# Substitutions in a nanobody against a Wilnyevirus DUF4926 protein

The target is a DUF4926 domain-containing protein from Wilnyevirus.

Target sequence: MSDRSRVDTVDAFAVEPQDYVRFTDGTGVHEGAVLAVEDRGDTVTLVLSDDLEGDTIAYELEALAQVDILGFVSELEEVA

Starting nanobody, numbered sequentially along the chain: QVQLQESGGGLVQPGGSLRLSCAASGDTSGIFAVGWYRQAPGHQRELVAVKFDSGQINYTESVKGRFTISRDNARKMVYLQMNSLKPEDTAVYYCNAQETDSDGNIAGGKNYWGQGTQVTVSS

Folding the sequences together gives this model.
Amino acid sequence: MSDRSRVDTVDAFAVEPQDYVRFTDGTGVHEGAVLAVEDRGDTVTLVLSDDLEGDTIAYELEALAQVDILGFVSELEEVA
Amino acid sequence: QVQLQESGGGLVQPGGSLRLSCAASGDTSGIFAVGWYRQAPGHQRELVAVKFDSGQINYTESVKGRFTISRDNARKMVYLQMNSLKPEDTAVYYCNAQETDSDGNIAGGKNYWGQGTQVTVSS
């Protein structure tokens, strides 16, 4: 776990898997590693995980909603 | 109220293939995404594949070109075809389904998980 200082702020449509993000919606502030993305044009769906719990939750954002990039995560464990 | 049950795991040699199945029961009408995750001992559970109800699919990089997720809505089945298996694919594989909340919102919805099926790739 590293300190999560903001690296960049992007539109939601520019978020990619392996980004660690933070954003606000009507239910509050959310943060996590992006596992998967779905682009539906006007909206995007982000599937997030918490590094510690392995839980999964999805969020639907407007494509132009602002998303903070806090860092990046590796998707692979090293074999050796 | 969705229940998931995986099957099809087992022991296979490197380069081999397996097909995992996930049977869903209950009311699946609110499910907007299905997927497979895996967890090796001492590691966090990681995404393998997710298929959204739009038809879009995301794979983790290490399995692209080797694994294929598919869904048969009429039979309430989700599959993972795993080809060219490697020792690093050894893990317990879990089926996942994501449901919207009662108002149809993605963020307020629930996840459902199966019990897992063991895949072991070893010579």

All structures here are computer models, and every effect on binding is predicted from them rather than measured.

## Gln56→Gly

Gln56→Gly, in the binder's CDR2, is predicted to weaken binding greatly compared with the starting design, our baseline. Gln56 lies against target Glu38 and hydrogen-bonds to the backbone of target Asp39. Glycine has no side chain to offer and makes the loop more flexible. Either effect could explain why the mutant cannot be placed reliably on the target. Gln56 stays.

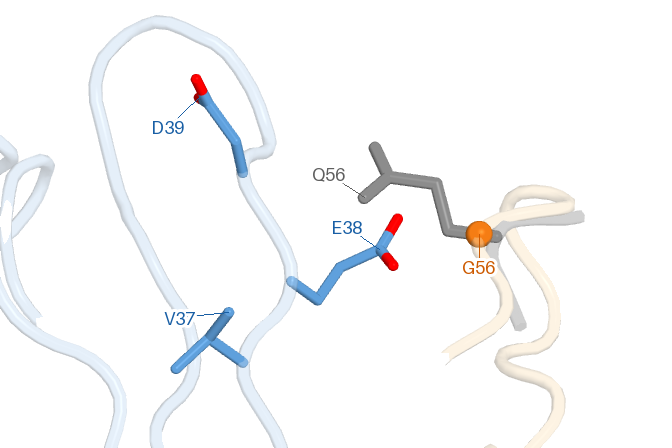
Gln56→Gly beside target Val37, Glu38 and Asp39, with the old side chain in gray, the new residue in orange and the target's residues in blue. Dashes in these pictures mark polar contacts in a single prediction; the discussion ignores those that don't recur across predictions.

## Asn58→Leu

For Asn58→Leu, also in CDR2, the predicted verdict is much poorer binding. Asn58 touches target Ala36 and hydrogen-bonds to the backbone of target Val37. Leucine is similar in size, but its side chain cannot form hydrogen bonds, so the missing amide is a plausible cause. The mutant has no well-defined binding position and is set aside.

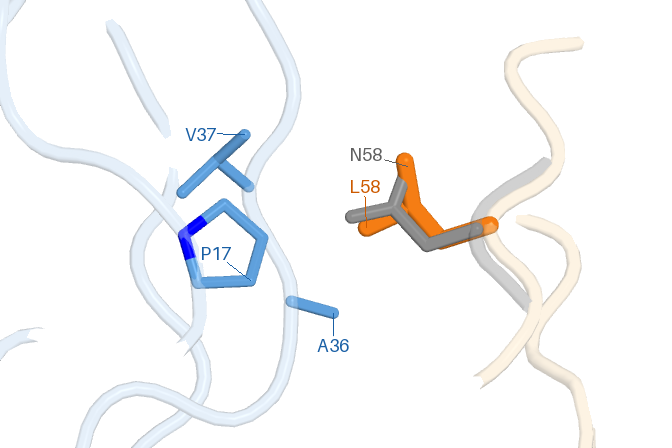
Asn58→Leu, overlaid on the baseline pose, near target Pro17, Ala36 and Val37.

## Phe52→Ser

With Phe52→Ser in CDR2, the nanobody is expected to rank far below the baseline as a binder. The phenyl ring covers Ala36, Val37, Glu38 and Val47 on the target's strands. A small, polar serine would probably leave this largely nonpolar patch uncovered, although the modelled complex is too uncertain to show it. Phe52 is kept.

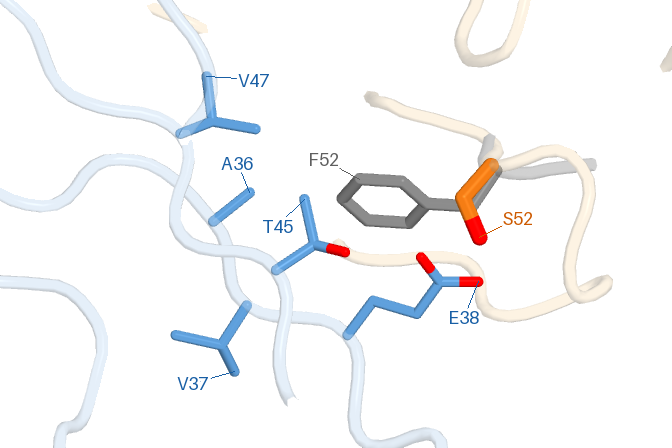
Phe52→Ser, overlaid on the baseline pose, with target Ala36, Val37, Glu38, Thr45 and Val47.

## Asp53→Ser

Asp53→Ser in CDR2 leaves predicted binding about where it is. Asp53 forms a salt bridge with target Arg40 but also sits near the negative charge of target Glu38. Serine makes no lasting contact with the target. An attraction and a repulsion disappear together, and they may roughly cancel. With nothing gained, the baseline retains Asp53.

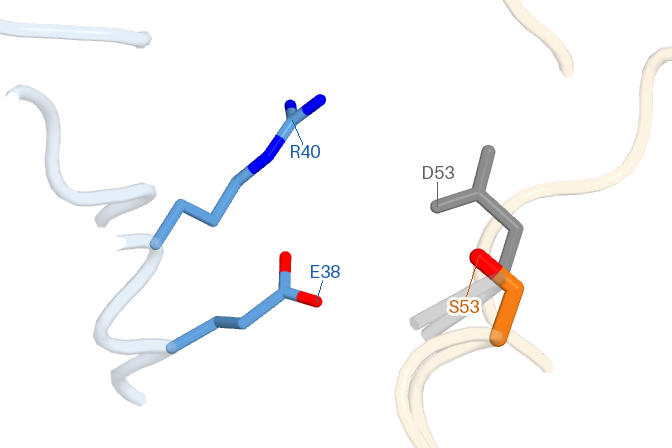
Asp53→Ser with target Glu38 and Arg40.

## Gln56→Lys

The computed verdict on Gln56→Lys in CDR2 is a large loss of binding. A positive charge might seem suited to target Glu38 and Asp39, yet no dependable pose emerges. Glutamine's hydrogen bond goes to the target backbone, which suggests that geometry matters more here than the charge of nearby side chains. The baseline is unchanged.

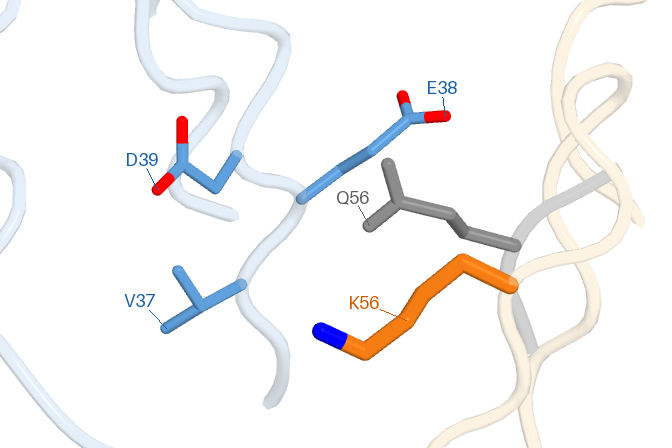
Gln56→Lys beside target Val37, Glu38 and Asp39.

## Phe52→Asp

With Phe52→Asp in CDR2, the binder falls below the baseline in predicted binding. The ring that covers target Ala36 and Val47 gives way to a short carboxylate that is costly to bury, and the mutant's placement is uncertain. Lost packing is a likely cause, as with serine, though the contacts do not explain why this penalty is milder. Phe52 remains.

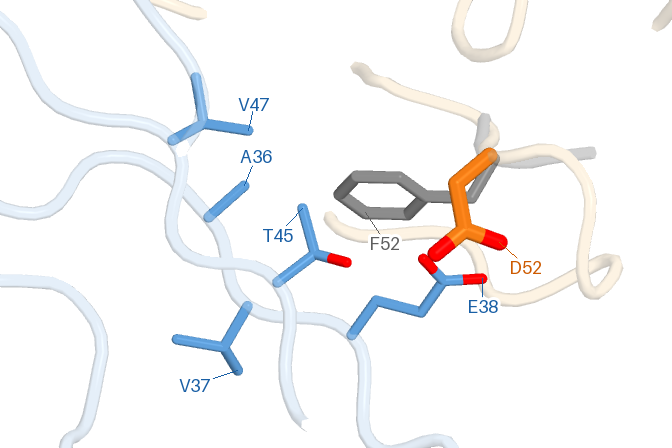
Phe52→Asp, superimposed on the baseline pose, with target Ala36, Val37, Glu38, Thr45 and Val47.

## Phe32→Leu

Phe32→Leu, in the binder's CDR1, is predicted to weaken binding. Phe32 rests on target Ala58, whereas the mutant yields no trustworthy set of contacts. Leucine is still hydrophobic, so the reach or flat shape of the ring may be what lets it meet so small a partner as alanine. The substitution is dropped.

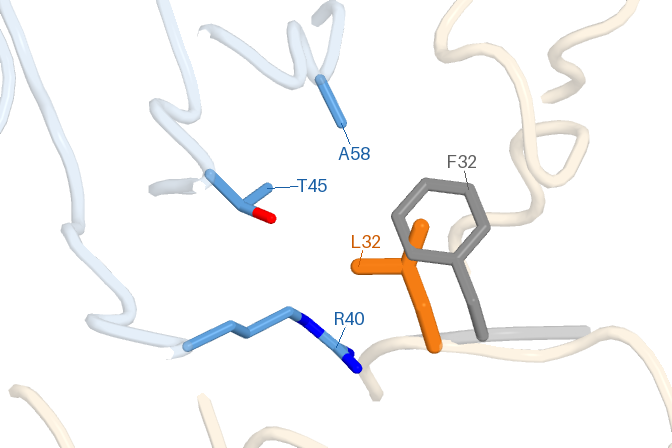
Phe32→Leu near target Arg40, Thr45 and Ala58.

## Gln98→Tyr

For Gln98→Tyr in CDR3, the predicted verdict is improved binding. Glutamine only grazes target Val47, Thr56 and Ala58. Tyrosine settles against Val47 and Thr56 and hydrogen-bonds to the latter. A ring tipped with a hydroxyl seems well matched to this surface, where a nonpolar valine lies beside a partly polar threonine.

Contacts also appear elsewhere and may share in the gain. Binder Tyr37 meets target Leu35, binder Val50 meets target Ala36, and binder Asn111 hydrogen-bonds to target Asp55. The Tyr98 mutant becomes the baseline.

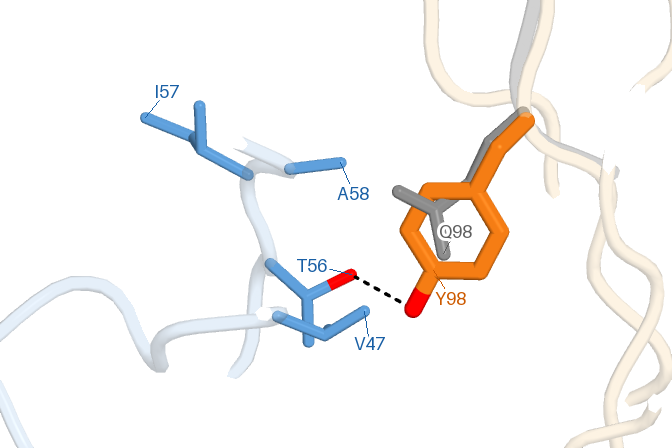
Gln98→Tyr with target Val47, Thr56, Ile57 and Ala58.

## Phe52→Ile

With Phe52→Ile in CDR2, the nanobody is expected to bind far less well than the new baseline. There, the ring spans target Ala36, Val37, Glu38, Thr45 and Val47. Isoleucine is nonpolar but shorter and branched near the backbone, and the mutant finds no convincing fit. Hydrophobicity alone appears insufficient, and Phe52 is retained.

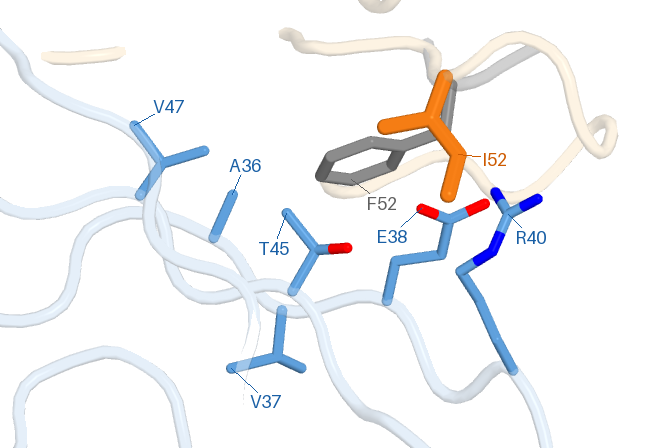
Phe52→Ile, overlaid on the baseline pose, with target Ala36, Val37, Glu38, Arg40, Thr45 and Val47.

## Gln56→Lys in the Tyr98 background

Gln56→Lys, now combined with Tyr98, again sharply weakens predicted binding. In the baseline, glutamine still leans on target Glu38 and bonds to the backbone of target Asp39, while with lysine the binding position is unresolved. The gain in CDR3 evidently does not make this part of CDR2 dispensable. Gln56 stays.

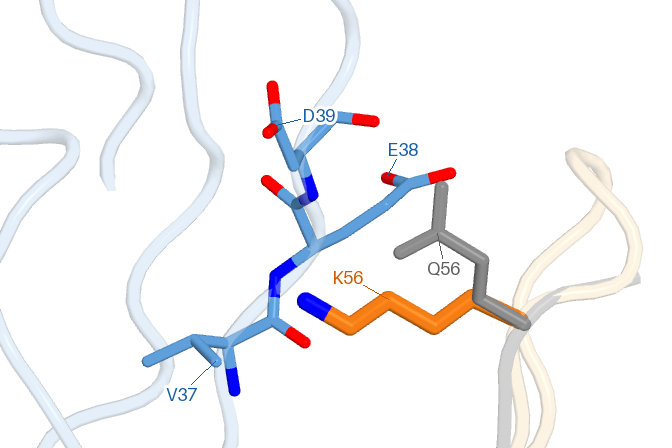
Gln56→Lys, overlaid on the Tyr98 baseline pose, beside target Val37, Glu38 and Asp39.

## Asn58→Trp

The modelled verdict on Asn58→Trp in CDR2 is much weaker binding. Asparagine fits against target Ala36 while bonding to the backbone of target Val37. Tryptophan can donate a hydrogen bond, but its bulky, rigid ring probably cannot reproduce that arrangement. No reliable complex is obtained, and the mutant is discarded.

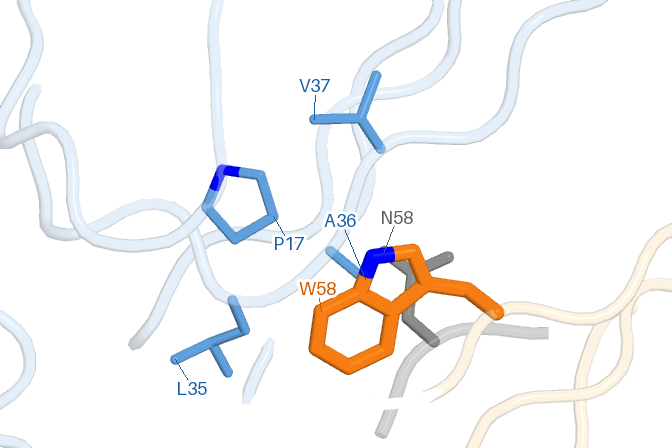
Asn58→Trp near target Pro17, Leu35, Ala36 and Val37.

## Gln56→Arg

With Gln56→Arg in CDR2, the binder ranks far below the baseline in predicted affinity. Arginine offers both hydrogen-bond donors and positive charge near target Glu38 and Asp39, yet the mutant has no clear docking position. Taken with glycine and lysine, this suggests that the site favors a neutral amide of the length needed to reach the target backbone. Glutamine is kept.

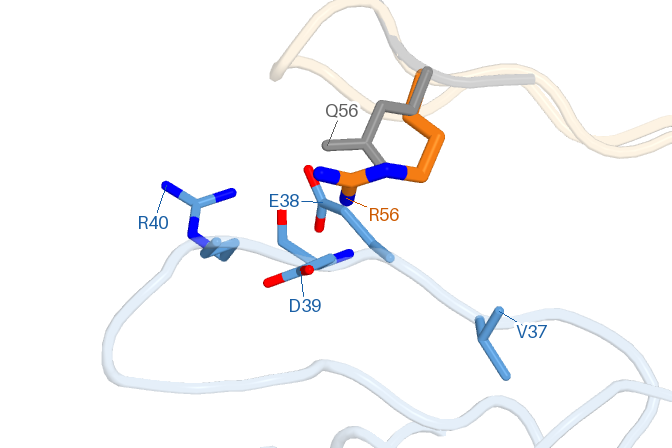
Gln56→Arg, superimposed on the baseline pose, with target Val37, Glu38, Asp39 and Arg40.

## Phe52→Asn

Phe52→Asn in CDR2 is predicted to reduce binding severely. Asparagine's amide is flat, but it is small and polar beside the ring that stretches from target Ala36 to Val47. The mutant's own contacts cannot be assigned with confidence. Loss of a broad nonpolar face would account for this result and for those with serine, aspartate and isoleucine. The baseline stands.

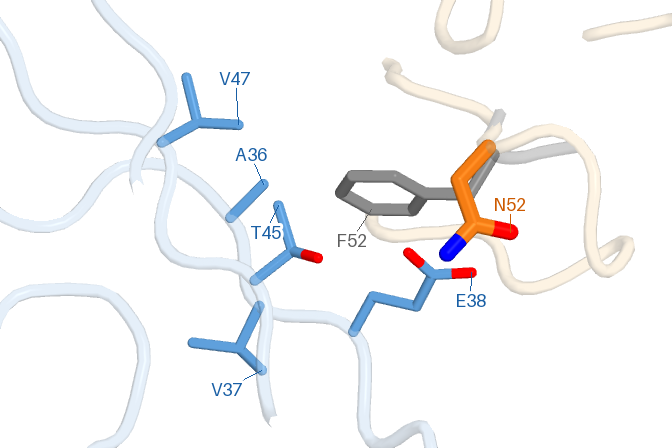
Phe52→Asn, overlaid on the baseline pose, with target Ala36, Val37, Glu38, Thr45 and Val47.

## Asn58→Phe

For Asn58→Phe in CDR2, the computed verdict is far worse binding. A phenyl ring could in principle suit target Ala36, but it cannot replace the hydrogen bond to the backbone of target Val37, and the model leaves the mutant's position in doubt. Leucine, tryptophan and phenylalanine all point to a need for a compact polar group, so Asn58 remains.

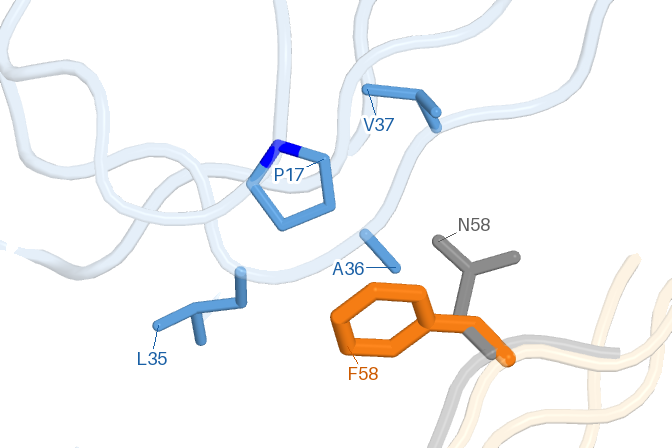
Asn58→Phe, superimposed on the baseline pose, near target Pro17, Leu35, Ala36 and Val37.

## Ala107→Ser

With Ala107→Ser in CDR3, the nanobody is expected to rank far above the baseline as a binder. Alanine makes only glancing contact with target Ala58. Serine lies against target Tyr59 and hydrogen-bonds to the backbone of target Glu60. Its hydroxyl adds hydrogen-bonding capacity with little extra bulk, which probably helps fasten the loop along this target strand. The mutant, carrying both Tyr98 and Ser107, becomes the baseline.

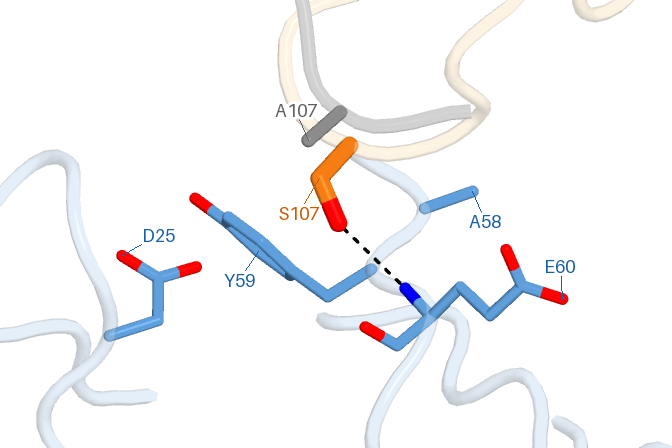
Ala107→Ser with target Asp25, Ala58, Tyr59 and Glu60.

## Phe52→Asp in the Tyr98 and Ser107 background

Phe52→Asp, made in CDR2 of this baseline, greatly weakens predicted binding. It removes the ring that covers target Ala36, Val37, Glu38, Thr45 and Val47, and no credible bound arrangement results. The drop is larger than the same substitution causes in the starting design, perhaps because there is now more to lose. Phe52 is kept.

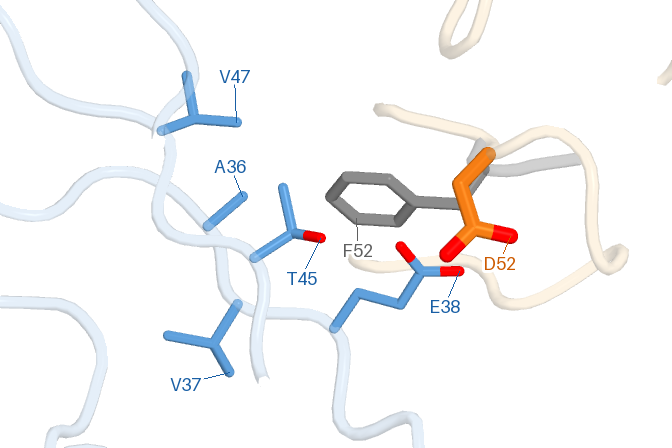
Phe52→Asp, overlaid on the pose of the baseline carrying Tyr98 and Ser107, with target Ala36, Val37, Glu38, Thr45 and Val47.

## The resulting design

The best design overall carries Gln98→Tyr and Ala107→Ser, both in CDR3. It is predicted to bind far better than the starting nanobody, although confidence in its modelled interface is only moderate.

Final sequence: QVQLQESGGGLVQPGGSLRLSCAASGDTSGIFAVGWYRQAPGHQRELVAVKFDSGQINYTESVKGRFTISRDNARKMVYLQMNSLKPEDTAVYYCNAYETDSDGNISGGKNYWGQGTQVTVSS

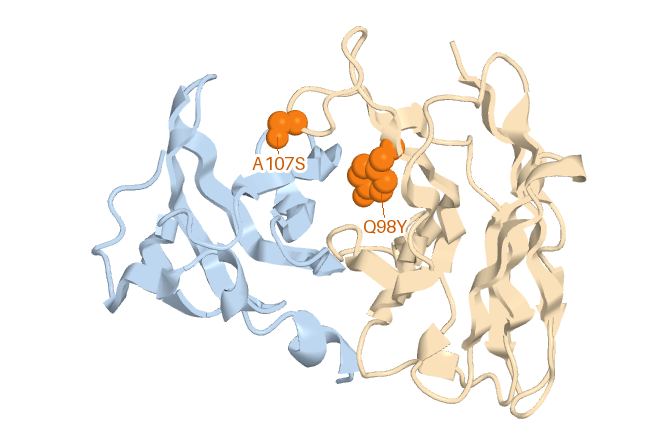
The whole final complex, with the target in pale blue, the binder in pale orange and the side chains from Gln98→Tyr and Ala107→Ser as orange spheres.

## What this target wants from a binder

The predictions favor a binder that covers the nonpolar side chains of the target's strands and hydrogen-bonds to their backbone. In CDR2, that means a broad aromatic ring at position 52, where phenylalanine spans the patch around target Ala36 and Val47. It also means neutral amides at Gln56 and Asn58, which reach the backbone of target Asp39 and Val37, respectively. In CDR1, phenylalanine is preferred to leucine at position 32, against target Ala58.

In CDR3, the predictions favor turning marginal contacts into close ones. Tyrosine at position 98 supplies packing against target Val47 and a hydrogen bond to target Thr56. A small, polar serine at position 107 meets target Tyr59 and the backbone of target Glu60. Binder Tyr37, Asn111 and Trp113 add hydrogen bonds around target Asp55 and Thr56 in the final model, but no substitution tests their importance. Binder position 53 appears more tolerant, at least of serine.

The predictions disfavor smaller side chains at binder position 52, whether polar or aliphatic, and hydrophobic replacements at position 58. They also disfavor glycine or a long, positive side chain at position 56. Although the target surface there is acidic, the modelled interface prefers an amide that bonds to the backbone over a side chain of opposite charge.